# Residue replacements in an antibody Fv against an ACB domain-containing protein

The target is an ACB domain-containing protein from Porcisia hertigi.

Target sequence (residues named without a prefix): MSAADFNAALAYVRSLPKERSAKIDNNTKLKFYSLYKQATEGDVKGPRPWAVKVEARAKWDAWNSCKGMSSDDAKAAYVKTLVAVLKARGIQLKFGAKVPSKL

Starting Fv (heavy chain H:, light chain L:, each numbered sequentially): VH: EVQLVESGGGLVQPGGSLRLSCAASGYDITSDDIHWVRQAPGKGLEWVGYNDPAIDSTNYNEKFKGRFTISSDKSKNTAYLQMNSLRAEDTAVYYCSRASYFTPIEYWGQGTLVTVSS VL: DIQMTQSPSSLSASVGDRVTITCRASQAIYKVLAWYQQKPGKAPKLLIYSASRLETGVPSRFSGSGSGTDFTLTISSLQPEDFATYYCQEDLNFRITFGQGTKVEIK

Here is the predicted structure of the unmutated complex.
Amino acid sequence: MSAADFNAALAYVRSLPKERSAKIDNNTKLKFYSLYKQATEGDVKGPRPWAVKVEARAKWDAWNSCKGMSSDDAKAAYVKTLVAVLKARGIQLKFGAKVPSKL
Amino acid sequence: EVQLVESGGGLVQPGGSLRLSCAASGYDITSDDIHWVRQAPGKGLEWVGYNDPAIDSTNYNEKFKGRFTISSDKSKNTAYLQMNSLRAEDTAVYYCSRASYFTPIEYWGQGTLVTVSS
Amino acid sequence: DIQMTQSPSSLSASVGDRVTITCRASQAIYKVLAWYQQKPGKAPKLLIYSASRLETGVPSRFSGSGSGTDFTLTISSLQPEDFATYYCQEDLNFRITFGQGTKVEIK
């Protein structure tokens, strides 16, 4: 996986129309978030948020599940995650080619 | 209704310090990133940095690293911009804004003016 | 970091004119590009996101196009309330870069 493949996958996810990004389940959103953080910032820092802080705790837990992954491995996993999401929707993405207009 | 309200701007002498607040209402700040953007009089928009309040991660425009600190207090639903060693060129309106991984920036505060002058 | 070059820096046009503003990224940003309108004394207002998608409540005379590095904001029929400064903005890697701005003056 090249740095260009990661950047293309990141751009694809981040340019999704609001109505389509709203259809992505929270666990999948957290997976993209956590792999991005691991790839760019490394292992999660700071204590686990208290249970009452549901959203903060979910973000922390997702990032913590990536602990120990290298930047390159996290980038590759990010790309693979997008490919799997698109395959489940019948979209074949070939990196290095034009990004599809549908998702 | 989502709102972001900046406060803490004012007149300060060169070399001084000032802390700006961004009070959020209508949502929990741990949901999304908070960005700080400034605009000098008659000039364009300049990104200062962001904080992800859920996990206290930050990222800065290199221009401000070391002088400015972005933080948040989840219990007060408030983000902060601490500015140190202020210079005349830091005179600007400072905005906070809300952004996420999956949605564009839609929400801006009204801005707070910082004037750095002798 | 990515640099955004916006042109022109200013323009004058009449009500009813078609206005075109361009923005170029120093490297590929795909469609991760937004356009903002700012009137004097006000916060910026989002017009266009994802290069071409109109924000809710924005008049249809505004449109955006482009992908990769070259982007265009078009106002199909300029109205008096469109007097403002327009900025492009990218945030592909969550580090934001704005264009220098384009001031649109109505004759």
């Amino acid at each position: 996986m090249s740095a260009a493949d990661f950047n293309a996958a990141l751009a694809y996810v981040r340019s999704l129309p609001k109505e389509r990004s709203a259809k992505i389940d929270n666990n999948t959103k957290l997976k993209f978030y956590s792999l991005y953080k691991q790839a760019t910032e490394g292992d999660v820092k700071g204590p686990r948020p208290w249970a009452v802080k549901v959203e903060a705790r979910a973000k922390w837990d997702a990032w913590n599940s990536c602990k120990g992954m290298s930047s390159d491995d996290a980038k590759a996993a990010y790309v693979k995650t997008l490919v799997a999401v698109l395959k489940a929707r019948g979209i074949q993405l070939k990196f290095g080619a034009k990004v599809p207009s549908k998702l | 209704e989502v709102q972001l309200v900046e406060s803490g701007g004012g007149l300060v002498q060169p070399g001084g310090s000032l802390r700006l607040s961004c009070a959020a209402s209508g949502y929990d700040i741990t949901s999304d990133d908070i960005h700080w953007v400034r605009q000098a009089p008659g000039k364009g928009l300049e990104w200062v940095g962001y904080n992800d309040p859920a996990i206290d991660s930050t990222n800065y425009n290199e221009k401000f690293k070391g002088r400015f600190t972005i933080s948040s207090d989840k219990s007060k639903n408030t983000a902060y911009l601490q500015m140190n060693s202020l210079r005349a060129e830091d005179t600007a309106v400072y905005y906070c804004s809300r952004a996420s991984y999956f949605t564009p920036i839609e929400y801006w505060g009204q801005g707070t003016l910082v004037t750095v002058s002798s | 970091d990515i640099q955004m070059t916006q042109s022109p820096s200013s323009l004058s046009a009449s009500v009813g004119d078609r206005v075109t503003i361009t923005c170029r990224a120093s490297q590929a940003i795909y469609k991760v590009l937004a356009w903002y309108q700012q009137k004097p004394g006000k916060a910026p207002k989002l017009l266009i996101y994802s290069a071409s998608r109109l924000e809710t409540g924005v008049p249809s005379r505004f449109s955006g196009s482009g992908s990769g590095t070259d982007f265009t904001l078009t106002i199909s029929s300029l109205q008096p309330e469109d007097f403002a400064t327009y900025y492009c903005q990218e945030d592909l890697n969550f580090r934001i870069t704005f264009g220098q701005g384009t001031k649109v003056e109505i004759k």

All structures here are computed, and every effect on binding is a prediction that no experiment has checked.

## Step 1: H:F102->D

H:F102, in CDR-H3, rests against the target's V13, K29 and F32. With aspartate there, predicted affinity falls sharply, and the starting design is kept. The variant cannot be placed reliably on the target. A short, charged side chain probably suits this largely nonpolar patch poorly, despite the nearby lysine.

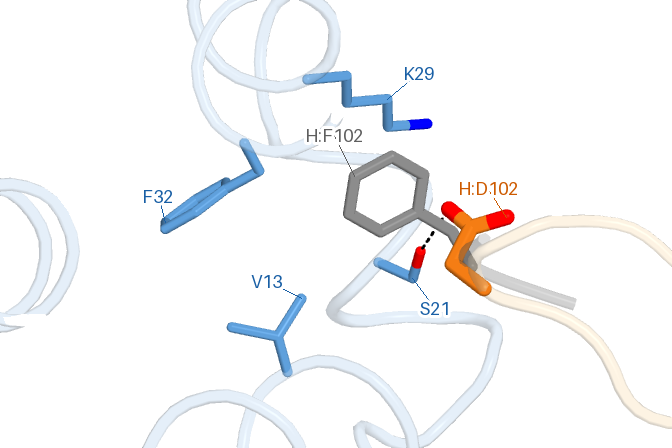
H:F102->D, with the old side chain in gray, the new one in orange, and target residues V13, S21, K29 and F32 in blue. These views use one predicted model apiece and draw its polar contacts as dashes; some don't hold up in repeat predictions, and the text doesn't count them.

## Step 2: H:D28->K

H:D28, in CDR-H1, only grazes the target's E55. The charge reversal comes out behind in the prediction and is dropped. The lysine finds no lasting partner, while framework H:K74 now lies against the target's K53. Repulsion between those positive side chains may contribute to the loss.

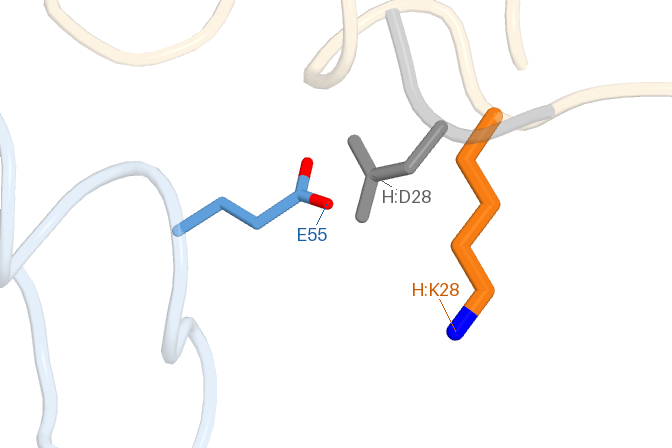
H:D28->K beside target residue E55.

## Step 3: L:F94->L

In CDR-L3, L:F94 lies against the target's R14 and Y36. Computed binding is essentially unchanged with leucine, and phenylalanine stays. Leucine touches Y36 but not R14, while H:Y101 gains contact with R14 and loses Y33. These shifts may roughly cancel.

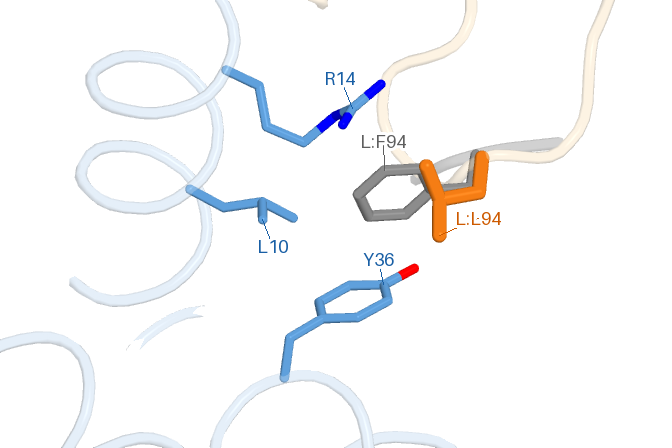
L:F94->L with target residues L10, R14 and Y36.

## Step 4: H:F102->E/L:E55->Y/L:N93->W

H:F102 contacts the target's V13, K29 and F32. L:E55 in CDR-L2 forms a salt bridge with K18, and the backbone of L:N93 in CDR-L3 hydrogen-bonds to Y36. The predicted effect is strongly negative, and none of the replacements is kept.

No dependable model of the complex emerges. An acid at H:102 could be enough to explain this, as in step 1, but removing the charge of L:E55 or adding a bulky tryptophan may also matter.

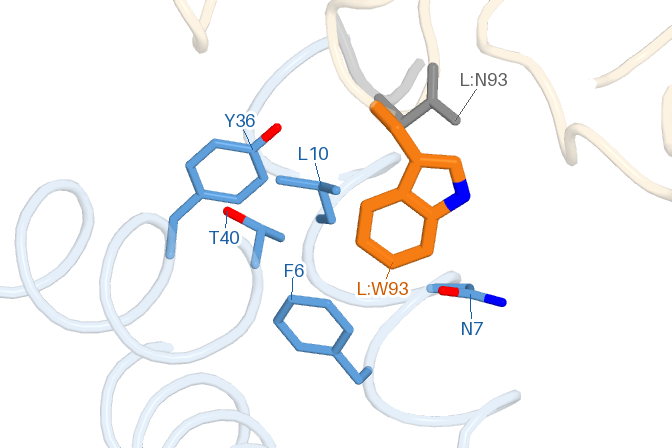
L:N93->W with target residues F6, N7, L10, Y36 and T40.

## Step 5: H:A54->S

H:A54, in CDR-H2, sits against the target's A56 and K59. Computed binding goes down with serine, so alanine remains. Serine touches the same residues, leaving the loss unexplained by contacts. One possibility is the cost of partly burying a hydroxyl that gains no hydrogen bond.

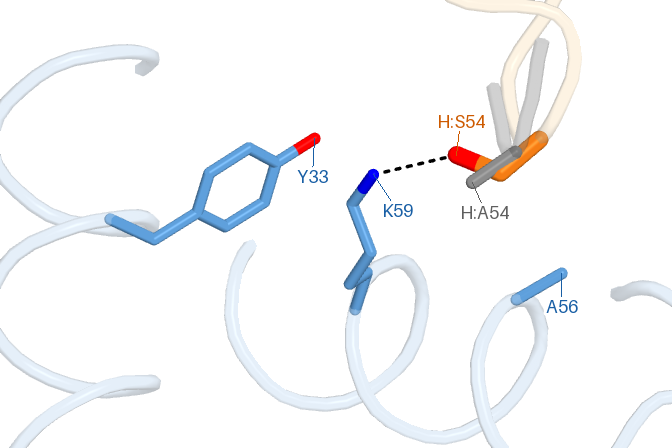
H:A54->S near target residues Y33, A56 and K59.

## Step 6: L:R53->Y

L:R53, in CDR-L2, leans on the target's P17 and forms a salt bridge with E19. Predicted affinity rises with tyrosine, and this becomes the best design so far.

Tyrosine keeps the P17 contact and gives up the salt bridge. Framework L:Y49 now also reaches P17 and hydrogen-bonds to the backbone of K18. Aromatic rings pair well with proline, and a closer fit around this target loop plausibly outweighs the lost charge pair.

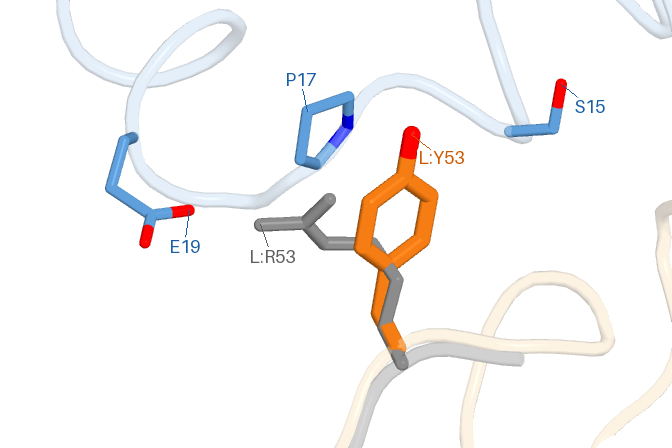
L:R53->Y with target residues S15, P17 and E19.

## Step 7: H:T30->L/L:Y49->L/L:Y53->T

H:T30 in CDR-H1 touches the target's A56, and its backbone hydrogen-bonds to K59. Both tyrosines contact P17, and L:Y49 also lies along K18 and bonds to its backbone. This combination comes out far behind in the prediction and is discarded.

Its position on the target is too uncertain to read contacts from. Removing both rings from P17 is a plausible cause, though their part cannot be separated from that of H:T30->L.

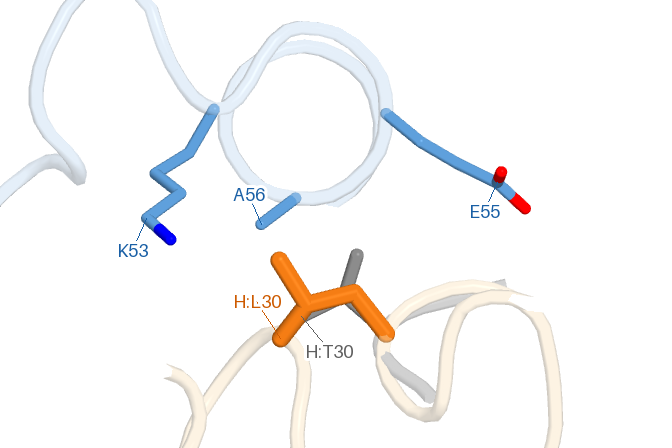
H:T30->L near target residues K53, E55 and A56.

## Step 8: H:D52->S/L:Y30->K/L:D91->Q

H:D52 in CDR-H2 forms salt bridges with the target's K37 and K59 and a hydrogen bond with Y33. L:Y30 in CDR-L1 covers N7, A8 and A11. L:D91 in CDR-L3 holds R14 through both its charge and its backbone. Computed binding goes down steeply, and the best design so far stands.

The model settles on no trustworthy arrangement. Removing two acids and adding a lysine probably works against this positively charged surface, although the blame cannot be divided.

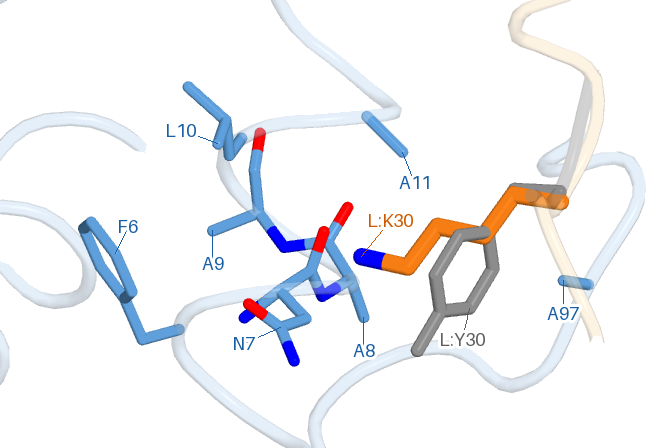
L:Y30->K, overlaid on the earlier design's pose, with target residues including N7, A8 and A11.

## Step 9: H:I55->F/L:D91->S/L:N93->E

H:I55 in CDR-H2 rests on the target's W60 and W63, L:D91 pairs with R14, and the L:N93 backbone bonds to Y36. Predicted affinity falls a long way, so all three are dropped.

Phenylalanine touches K59 as well as the tryptophans. Serine keeps the backbone bond to R14 without the salt bridge, and glutamate only brushes L10, R14 and Y36. H:T30 loses A56 and K59, and H:D52 loses its bridge to K59. These losses seem to outweigh a new bridge from H:D28 to K53 and new H:Y101 contacts with L10 and R14, but no single cause is isolated.

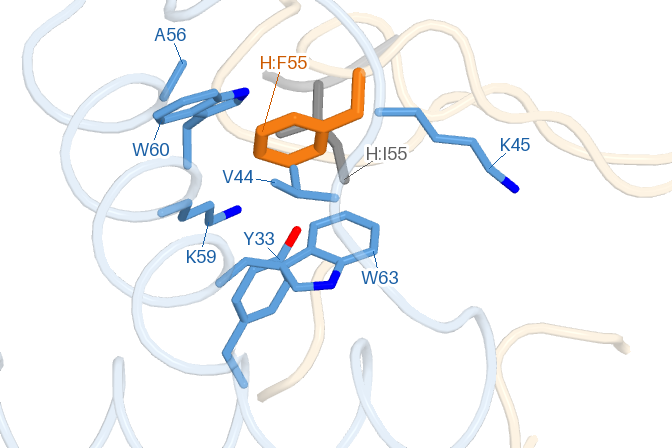
H:I55->F among target residues including K59, W60 and W63.

## Step 10: H:Y101->G

H:Y101, in CDR-H3, nestles among the target's F32, Y33, Y36 and Y78. It hydrogen-bonds to Y78 and, through its backbone, to R14. The predicted effect of glycine is negative, and tyrosine is retained. Only the backbone bond survives, suggesting that this aromatic pocket needs a side chain to fill it. Glycine may also loosen the loop.

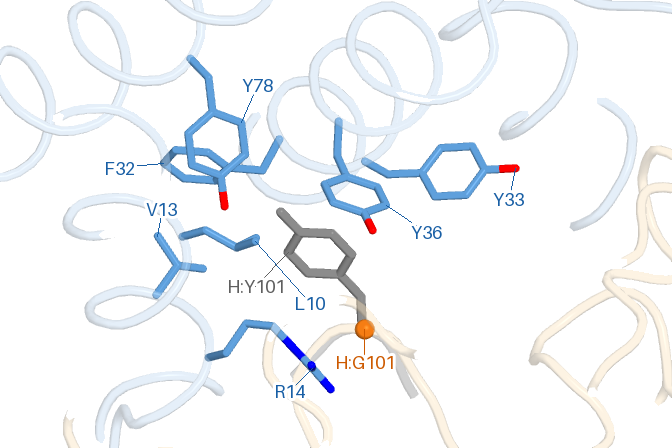
H:Y101->G with target residues including R14, F32, Y33, Y36 and Y78.

## Step 11: L:D91->S

L:D91 makes a salt bridge and a backbone hydrogen bond with the target's R14. On its own, serine comes out behind in the prediction and is not kept.

The backbone bond persists, but the salt bridge disappears. Elsewhere H:Y50 bonds to K37, H:S57 bonds to E41, H:Y101 trades Y33 for L10, and H:F102 leaves S21. The missing countercharge for R14 is the likeliest cause, and it may have contributed in steps 8 and 9.

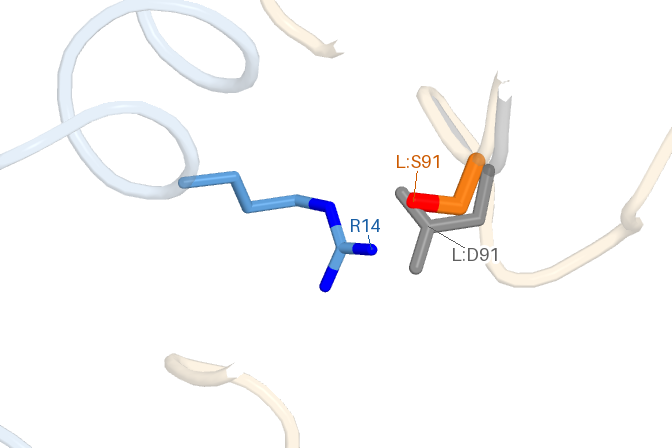
L:D91->S beside target residue R14.

## Step 12: H:D32->R

H:D32, in CDR-H1, has only marginal contact with the target's K59. With arginine, computed binding goes down heavily, and the replacement is rejected.

Arginine merely skims the target's E55. H:T30 and H:S31 lose their backbone bonds to K59, and H:S31 its bond to E55, although H:S57 gains one to E41. A long, positive side chain near K59 may repel it and disturb the loop.

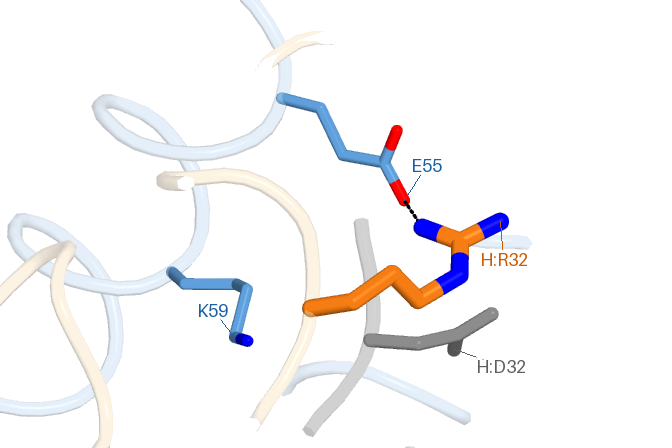
H:D32->R with target residues E55 and K59.

## Step 13: H:D32->G/H:S100->T/H:Y101->F

H:D32 lightly touches the target's K59, H:S100 in CDR-H3 grazes R14, and H:Y101 occupies the aromatic pocket, bonded to Y78. Together the replacements have a positive predicted effect, and all three enter the best design so far.

H:G32 and H:T100 remain marginal contacts. H:F101 loses the hydrogen bond to Y78 but keeps the pocket contacts and the backbone bond, and now presses against L10 and R14. H:Y50 and H:I55 reach K37, H:F102 trades S21 for F32, and H:S31 loses its bonds to E55 and K59. Better nonpolar packing could explain the gain, but the credit belongs to the set.

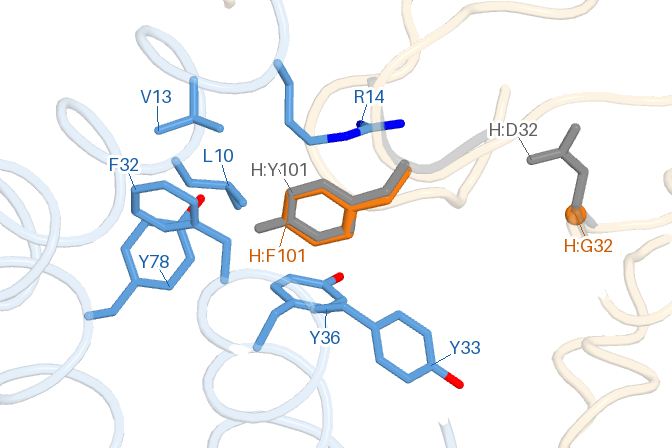
H:Y101->F and H:D32->G, with target residues including L10, R14, F32, Y33, Y36 and Y78.

## Step 14: H:F101->M/L:Y49->V/L:N93->I

H:F101 fills the aromatic pocket, L:Y49 holds the target's P17 and K18, and the L:N93 backbone bonds to Y36. Predicted affinity falls markedly, and the set is dropped.

Methionine still touches F32, Y33 and Y36, and both it and isoleucine preserve their backbone bonds. Valine makes no stable contact. H:F102 also loses F32, and L:L92 its backbone bond to R14. Losing L:Y49 is a plausible cause, echoing step 7, though it is not tested alone.

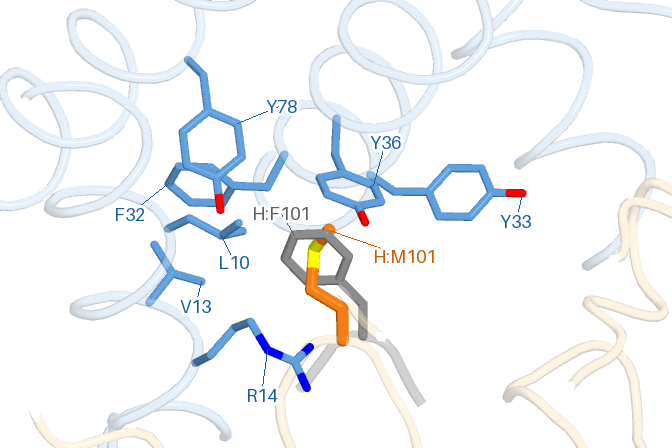
H:F101->M with target residues including R14, F32, Y33, Y36 and Y78.

## Step 15: L:I96->L

L:I96, in CDR-L3, has no consistent contact with the target. Leucine comes out level in the prediction, so isoleucine stays. The new residue does not engage the target either, and H:F102 regains S21. A conservative swap outside the contact surface probably has little to alter.

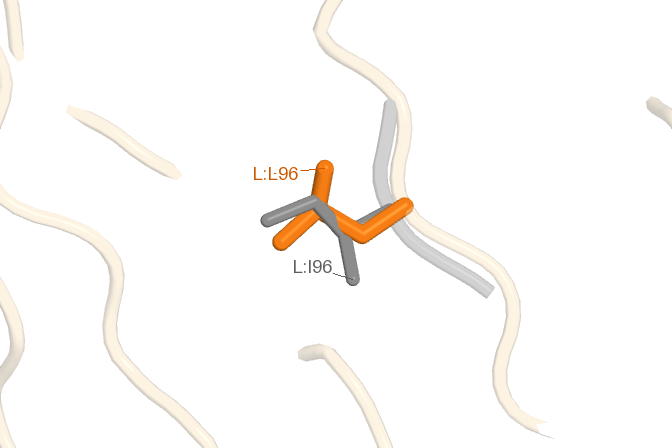
L:I96->L, with no target residue near enough to be drawn.

## Step 16: H:I55->V

H:I55 lies against the target's K37, W60 and W63. Computed binding goes up with valine, which is carried forward.

Valine keeps both tryptophans and touches K59 in place of K37. H:D52 now sits against Y33 and K37, and H:S57 hydrogen-bonds to K37. Trimming the side chain by one carbon may let CDR-H2 settle closer.

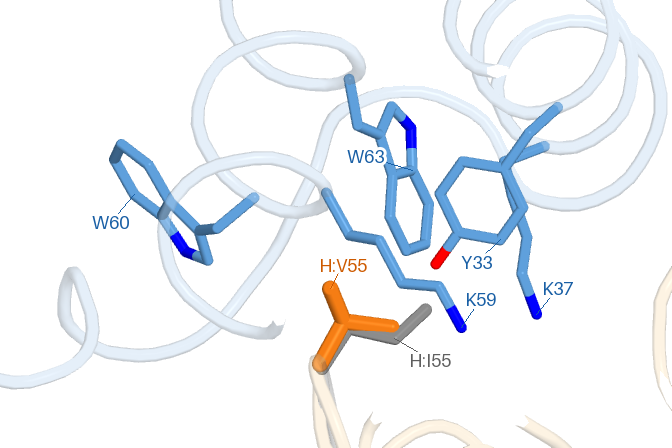
H:I55->V with target residues Y33, K37, K59, W60 and W63.

## Step 17: H:F101->M

H:F101 contacts the target's L10, R14, F32, Y33, Y36 and Y78. Predicted affinity holds roughly steady with methionine, and phenylalanine is kept.

Methionine meets V13, F32, Y36 and Y78 and retains the backbone bond to R14. H:T100 and L:V32 gain contacts with R14, while packing between H:D52 and K37, and between H:V55 and K59, is lost. A flexible nonpolar chain apparently fills the pocket about as well as a ring. This points toward the light-chain replacements as the trouble in step 14.

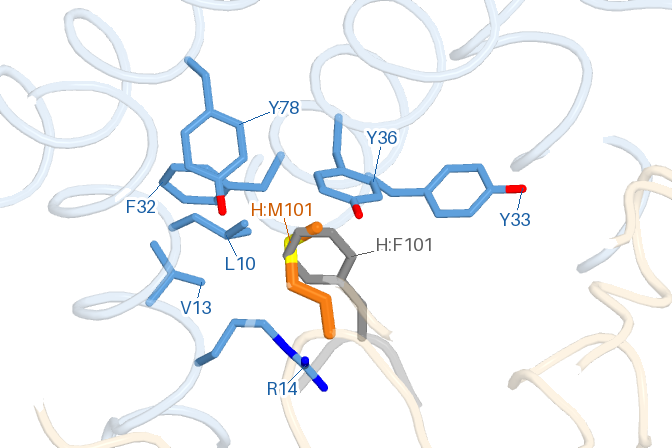
H:F101->M with target residues including V13, R14, F32, Y36 and Y78.

## The final design and what the target favors

The best design overall carries H:D32->G/H:I55->V/H:S100->T/H:Y101->F/L:R53->Y. It comes out far ahead of the start in the prediction, with a confidently modeled interface.

Final Fv: VH: EVQLVESGGGLVQPGGSLRLSCAASGYDITSGDIHWVRQAPGKGLEWVGYNDPAVDSTNYNEKFKGRFTISSDKSKNTAYLQMNSLRAEDTAVYYCSRATFFTPIEYWGQGTLVTVSS VL: DIQMTQSPSSLSASVGDRVTITCRASQAIYKVLAWYQQKPGKAPKLLIYSASYLETGVPSRFSGSGSGTDFTLTISSLQPEDFATYYCQEDLNFRITFGQGTKVEIK

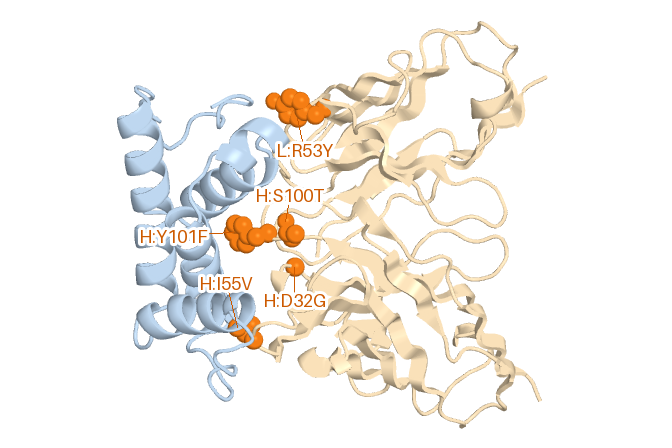
The final complex, with the target in pale blue, the binder in pale orange, and side chains that differ from the start as orange spheres.

The predictions favor large nonpolar side chains in CDR-H3. Phenylalanine or methionine at H:101 fills the pocket around the target's F32, Y36 and Y78, while H:F102 covers V13 and K29. In CDR-H2 they favor compact nonpolar residues: alanine over serine at H:54, and valine over isoleucine at H:55, against W60 and W63.

Around this core, the favored design meets the target's positive charges with acids: L:D91 with R14, H:D52 with K37, and H:E106 and L:E55 with K18. Of these, only L:D91 is tested alone. At the target's P17, tyrosine is preferred to arginine at L:53, apparently working with L:Y49.

The predictions argue against an acid at H:102, an empty pocket at H:101, loss of the charge at L:91, and positive side chains at H:28 or H:32, even though those two positions hardly touch the target. Shortening L:Y49 also looks risky, although that evidence comes only from combined replacements.